The target is lysozyme from Acidiferrobacter.

Target sequence: MADSHVPDELIAQLQQDEGLRLAAYQDALGHWTIGYGHTPSRPGMTWTQDQALAMLRADCAAALRDVDRVLPWARRLGTVRHAVFVNMAFNMGIGRLNDFHRALAAARRGDHEACARHMQDSLWAQQVGDRARRLARQMRTNEWVLAHPLPRP

Starting binder sequence: DDDEVEAALEELLEIFEAGGLEEAVRFLEDALRRNPGSEGAQEALQPYFEVLQELNQRERRRRERRRRRR

In silico complex, binder last:
């Protein structure tokens, strides 16, 4: 059974990638959303910051389990590159991630550059813009890439 | 089965908003116990149970520390 612990760096990355809304809203596709990208919600629902973070951690753990179940080889990429796929699964679902056949085949053989290129050559990349560029750079470099520098302690 | 998992996650959402971590954890524990042979339910609900249970236990420990300091 795969370990459901999520790297803190991935949580920080998702906080920035998803943004925080404590009152339910409709995303660009009309889905009721709350917290850090959690769907579904309902009109009028509100969460505290602690509730939003708790659900982000749980949603991320679920995405991580999906990646480990469907793409078990991805653990061999190392924590940082593996988290690229967890981030993508969180965003689009494991089924849609699994349709990235060329990117996944490239990653499986260790061709991180080709994987990054295939990720960026997708409708998903057009829709999410800078997020896809950052995740492709993370795949290429094996270094965490955040939208903004973390606040200093 | 997939419909049952979706319904459980929607119910979790409502319980979590209204009752917080403790009620959410109880709900998940009960849902997992009622469906021991369902791979779908176990795979979908287990990460929510594990994460929310850990957070609930941290919160209980925080409350106990505050009480002892009074």

All structures and effects described here come from computational prediction, and none has been measured experimentally.

## Mutant 1: E14->D

The substitution E14->D leaves predicted binding essentially unchanged. In binder helix 1, E14 lies against target R42 and forms a salt bridge with it. The shorter aspartate keeps the bridge but gives up the packing. Nearby, binder E17 loses its own bridge to R42, while binder L13 gains contact with target S41. The starting design remains the parent sequence.

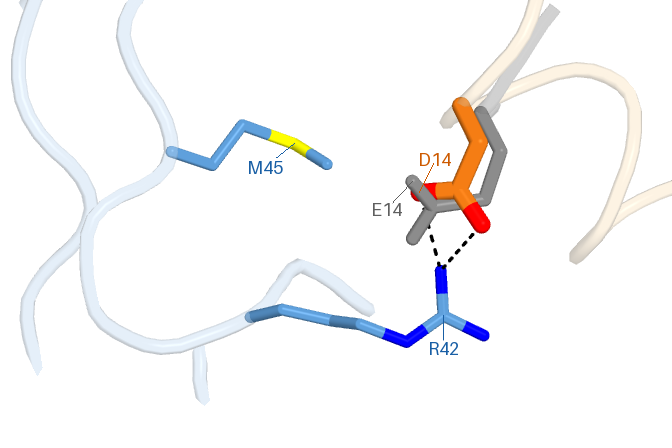
E14->D beside target R42 and M45, with the old side chain in gray, the new one in orange and target residues in blue. Here and below, any dashes link polar atoms that lie close in one sampled model; the text counts only contacts that most of the models share.

## Mutant 2: E50->S

E50->S has a neutral predicted effect. From binder helix 3, the glutamate makes a hydrogen bond to target S4 and a salt bridge to target R65, whereas serine makes no lasting contact. These polar interactions seem dispensable, perhaps because water can readily replace them. The substitution is not kept.

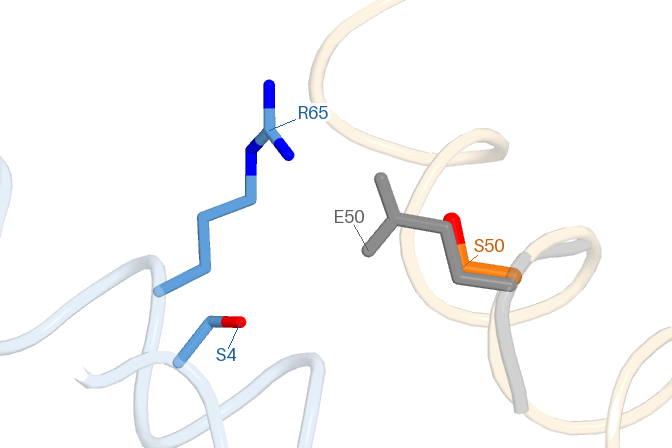
E50->S with target S4 and R65.

## Mutant 3: E14->D/E17->L

E14->D/E17->L is predicted to weaken binding greatly. D14 still pairs with target R42. Binder E17 had bridged to R42, rested against target M45 and W47, and hydrogen-bonded to the backbone of target T46; leucine retains only the M45 contact. Since E14->D alone is neutral and already costs E17 its salt bridge, the likely damage is the loss of the T46 hydrogen bond and the W47 contact. The parent sequence stays.

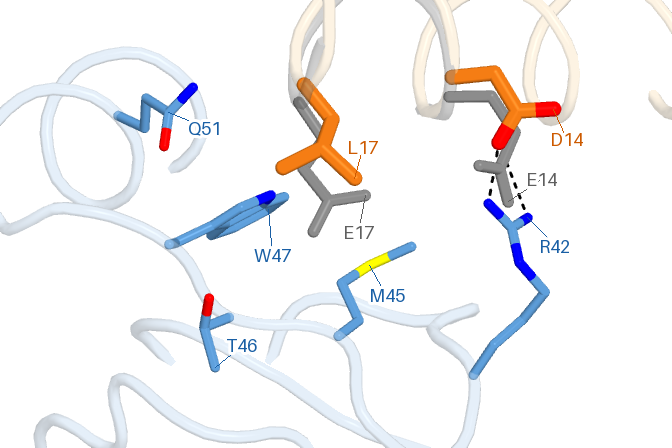
E14->D/E17->L with target R42, M45, T46, W47 and Q51.

## Mutant 4: V51->I/L55->V

With V51->I/L55->V, the design is a poorer predicted binder. Both positions are in binder helix 3 and face a target helix. Isoleucine keeps the valine's contacts with target R57 and A58 and adds A61, while V55 still meets target A54 but no longer reaches R57. Binder E17 also loses contact with target W47, and binder E59 comes near the like-charged target D50. A small shift in the fit could explain the cost, but neither substitution can be singled out. Both are dropped.

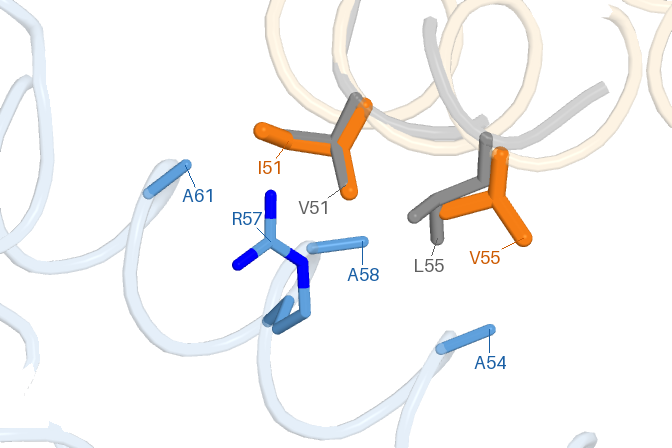
V51->I/L55->V with target A54, R57, A58 and A61.

## Mutant 5: L9->R

The predicted effect of L9->R is strongly negative. L9, in binder helix 1, has no consistent contact with the target in this parent sequence, yet the arginine mutant cannot be placed on the target reliably. The contacts do not explain this result. Leucine is retained.

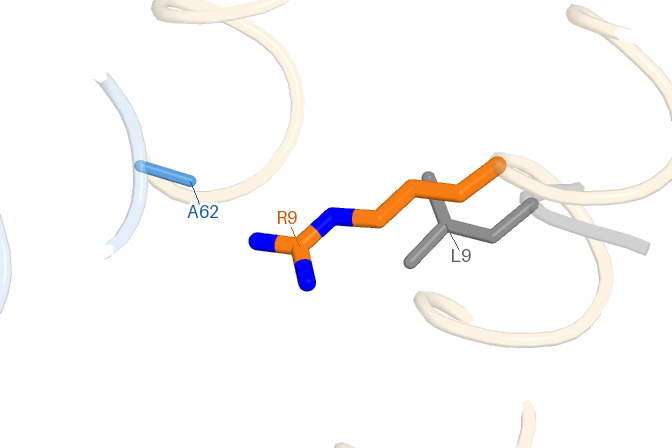
L9->R laid onto the parent sequence's pose, with target A62.

## Mutant 6: P47->E/E50->H

P47->E/E50->H gives a much poorer predicted binder, with no dependable binding geometry. Binder P47 had nestled against target A61, A62 and R65, a surface that plausibly suits a compact nonpolar ring better than a charged chain. The tolerance of serine at binder position 50 points toward the proline as the important loss, although histidine may contribute. Neither substitution is carried forward.

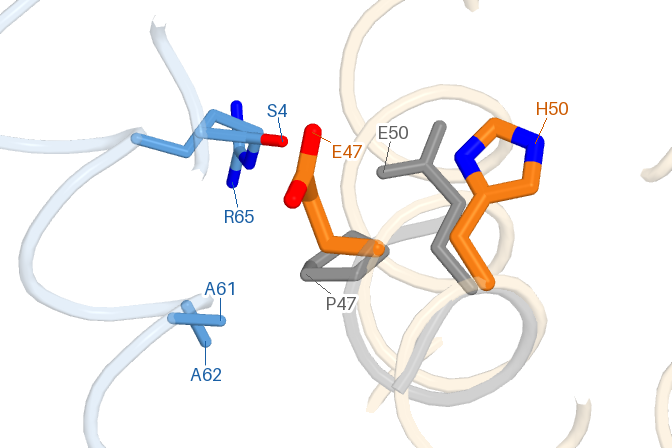
P47->E/E50->H with target S4, A61, A62 and R65.

## Mutant 7: E43->Q

Predicted binding holds steady with E43->Q. Removing the charge from this helix 3 residue breaks its salt bridge with target R69, and the glutamine only grazes target R65 and R69. Binder L13 picks up contact with target S41. The bridge appears to contribute little, and the parent sequence is unchanged.

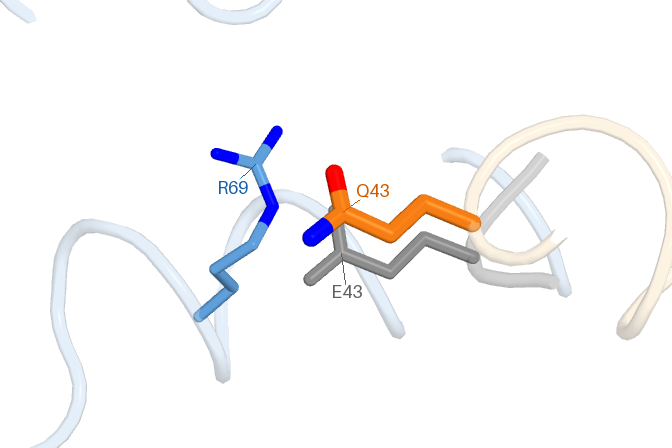
E43->Q with target R69.

## Mutant 8: E10->Q/F16->L

E10->Q/F16->L is predicted to strengthen binding. In binder helix 1, Q10 only brushes target P40, as the glutamate did. L16 preserves the phenylalanine's contacts with target W47, Q51 and M55, and its backbone still hydrogen-bonds to Q51. The gains are at neighboring positions: binder L12 now meets target M55, and binder L13 meets target H38. The smaller leucine may let the helix settle closer, though the lost charge at position 10 could also help. This mutant becomes the parent sequence.

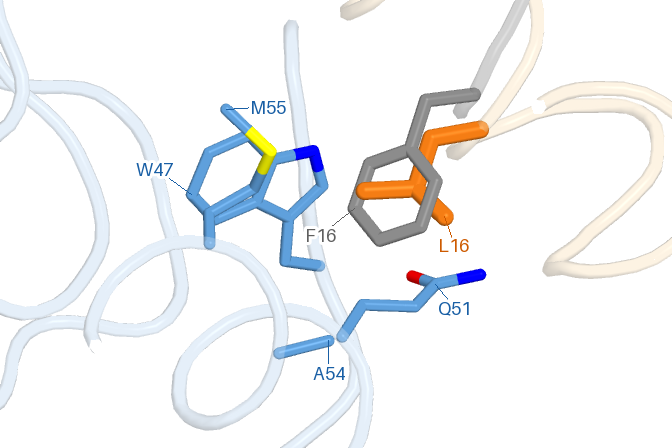
The F16->L substitution with target W47, Q51, A54 and M55.

## Mutant 9: L12->I/L13->Y

For L12->I/L13->Y, the predicted effect is sharply negative. In the parent sequence, binder L12 leans on target M55, and binder L13 sits among target H38, M45 and W47. The mutant has no reliable placement. Tyrosine may be too bulky for that enclosed site, or the branching of isoleucine may disturb the helix; the pair does not separate these possibilities. Both are discarded.

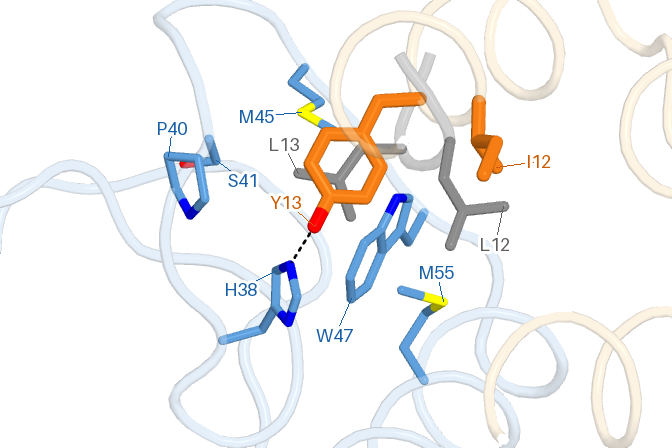
L12->I/L13->Y with target H38, P40, S41, M45, W47 and M55.

## Mutant 10: E50->Q/V51->D

E50->Q/V51->D is predicted to weaken binding severely, and the arrangement of the complex becomes uncertain. Binder E50 now makes only glancing contact with target S4, but binder V51 covers target R57 and A58. Aspartate is the likelier culprit: even with an arginine nearby, pressing a carboxylate against an alanine would strip it of water. The parent sequence stands.

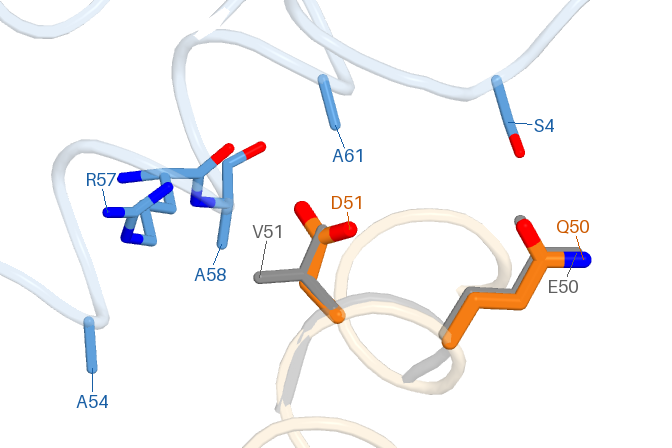
E50->Q/V51->D laid onto the parent sequence's pose, with target S4, A54, R57, A58 and A61.

## Mutant 11: V51->H

V51->H makes a far poorer predicted binder. The valine's fit against target R57 and A58 gives way to a complex with no trustworthy geometry. This single substitution shows that binder position 51 is sensitive by itself. Together with the isoleucine and aspartate mutants, it suggests a site suited to a small nonpolar side chain. Valine stays.

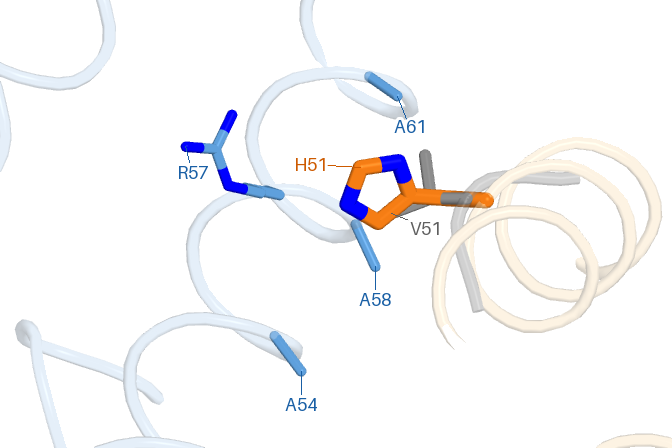
V51->H laid onto the parent sequence's pose, with target A54, R57, A58 and A61.

## Mutant 12: E50->D

E50->D makes no appreciable difference to predicted binding. The glutamate's faint contact with target S4 disappears, and aspartate finds no regular partner. As with serine, the result suggests that binder position 50 carries little of the interface. The substitution is not adopted.

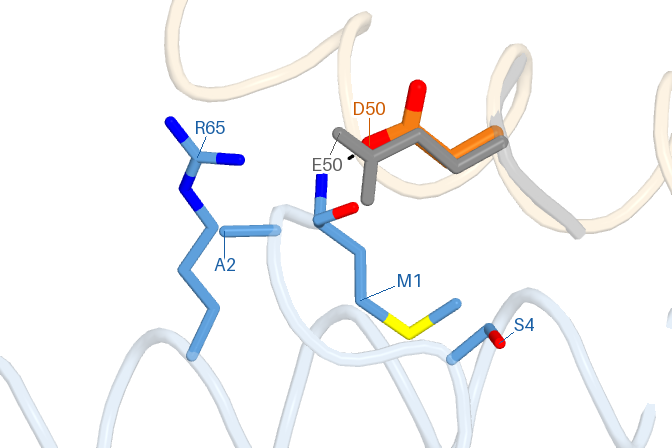
E50->D with target M1, A2, S4 and R65.

## Mutant 13: L13->T

The predicted effect of L13->T is positive. Threonine keeps the leucine's contacts with target H38, M45 and W47 and adds hydrogen bonds to H38 and to the backbone of target P40. Its own backbone also hydrogen-bonds to W47, and in helix 3, binder L52 gains contact with target A58. The site mixes greasy surfaces with polar groups, so a small residue bearing both a methyl and a hydroxyl probably matches it better than leucine. This mutant is the new parent sequence.

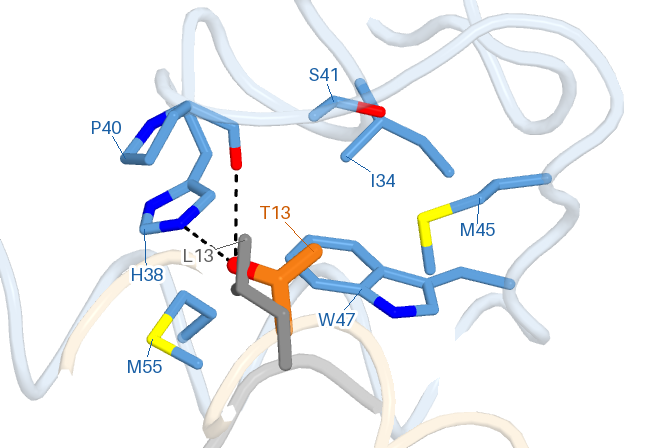
L13->T with target I34, H38, P40, S41, M45, W47 and M55.

## Mutant 14: E14->D

In the new parent sequence, E14->D is again neutral for predicted binding. Aspartate reproduces the glutamate's salt bridge with target R42 and its contacts with R42 and M45, although the backbone of binder T13 loses its hydrogen bond to target W47. Either acid seems adequate here, and glutamate is kept.

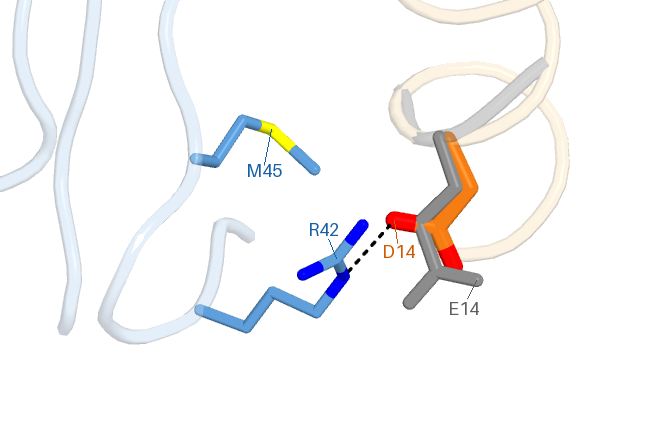
E14->D with target R42 and M45.

## Mutant 15: L9->R

This time L9->R leaves predicted binding about where it was. Binder L9 now rests on target P40, and arginine keeps that contact while adding a hydrogen bond to the backbone of target T39. The same substitution was very damaging in the starting design, so its effect depends on the surrounding sequence. A better anchored helix 1 may accommodate it more easily. It is not carried forward.

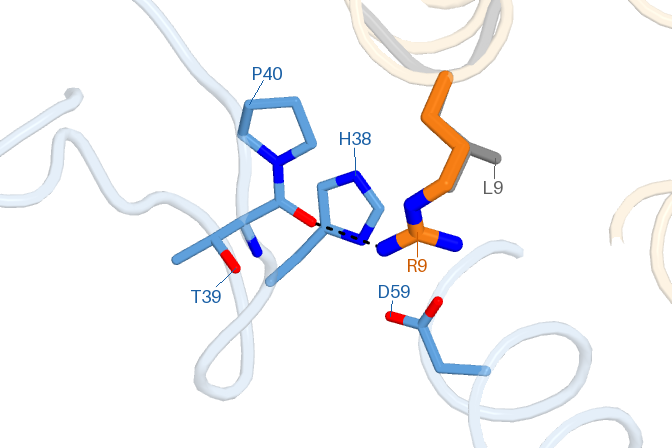
L9->R with target H38, T39, P40 and D59.

## Mutant 16: A31->L

The predicted effect of A31->L is negligible. The position lies in binder helix 2, and neither alanine nor leucine engages the target, so the added bulk has no interface to improve. The parent sequence remains as it is.

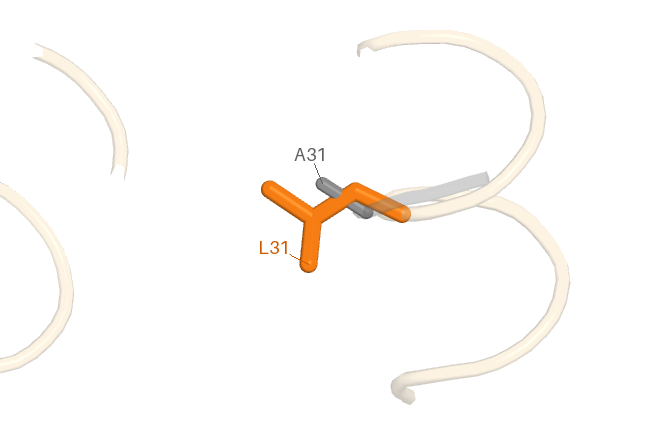
A31->L, with no target residue close enough to be drawn.

## Mutant 17: P47->K

P47->K is predicted to weaken binding drastically. The proline's contacts with target A61, A62 and R65 are lost, lysine makes no stable replacements, and the binder adopts a different pose. With both the lysine and the earlier glutamate mutant faring badly, the likely need is for proline's compact shape or its effect on the backbone, rather than for either charge. Proline is retained.

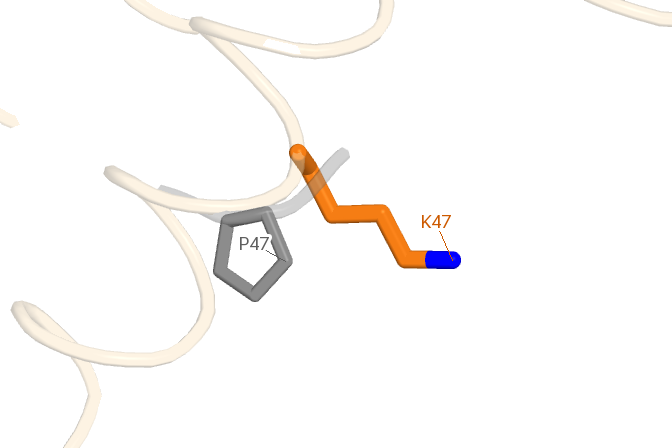
P47->K with the old binder laid onto the new pose and no target residue close enough to be drawn.

## The final design and the target's preferences

The best design is mutant 13, which carries E10->Q/L13->T/F16->L and is a much better predicted binder than the starting design, with a confidently modelled interface.

Final binder sequence: DDDEVEAALQELTEILEAGGLEEAVRFLEDALRRNPGSEGAQEALQPYFEVLQELNQRERRRRERRRRRR

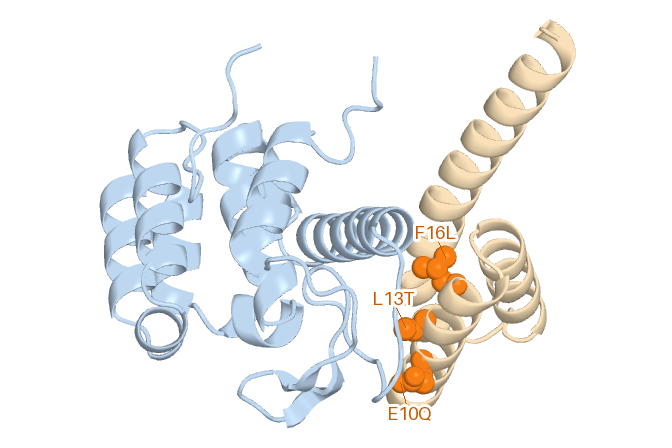
The final complex, with the target in pale blue, the binder in pale orange and side chains that differ from the start as orange spheres.

The predictions favor a binder that lays helix 1 along the target loop from H38 to W47. Binder position 13 prefers threonine, which both fits and hydrogen-bonds among target H38, P40, M45 and W47. Position 17 favors glutamate, which reaches the backbone of target T46, and position 14 accepts either acid opposite target R42. Leucines at binder positions 12 and 16 cover target M55, with L16 also meeting W47 and Q51, although the benefit of L16 is seen only together with Q10.

Against the alanine-rich target helix from A54 to R65, the predictions favor close nonpolar contact from binder helix 3, particularly proline at 47 and valine at 51. Binder L52 and L55 extend this surface, and binder Y48, never varied, adds a hydrogen bond to target D59. Salt bridges from binder positions 43 and 50 appear optional.

The changes to avoid, by these predictions, are charged residues at binder position 47, bulky or polar residues at 51, leucine at 17, and the pairs L12->I/L13->Y and V51->I/L55->V. Arginine at binder position 9 is tolerated in only one of the two backgrounds and brings no predicted gain.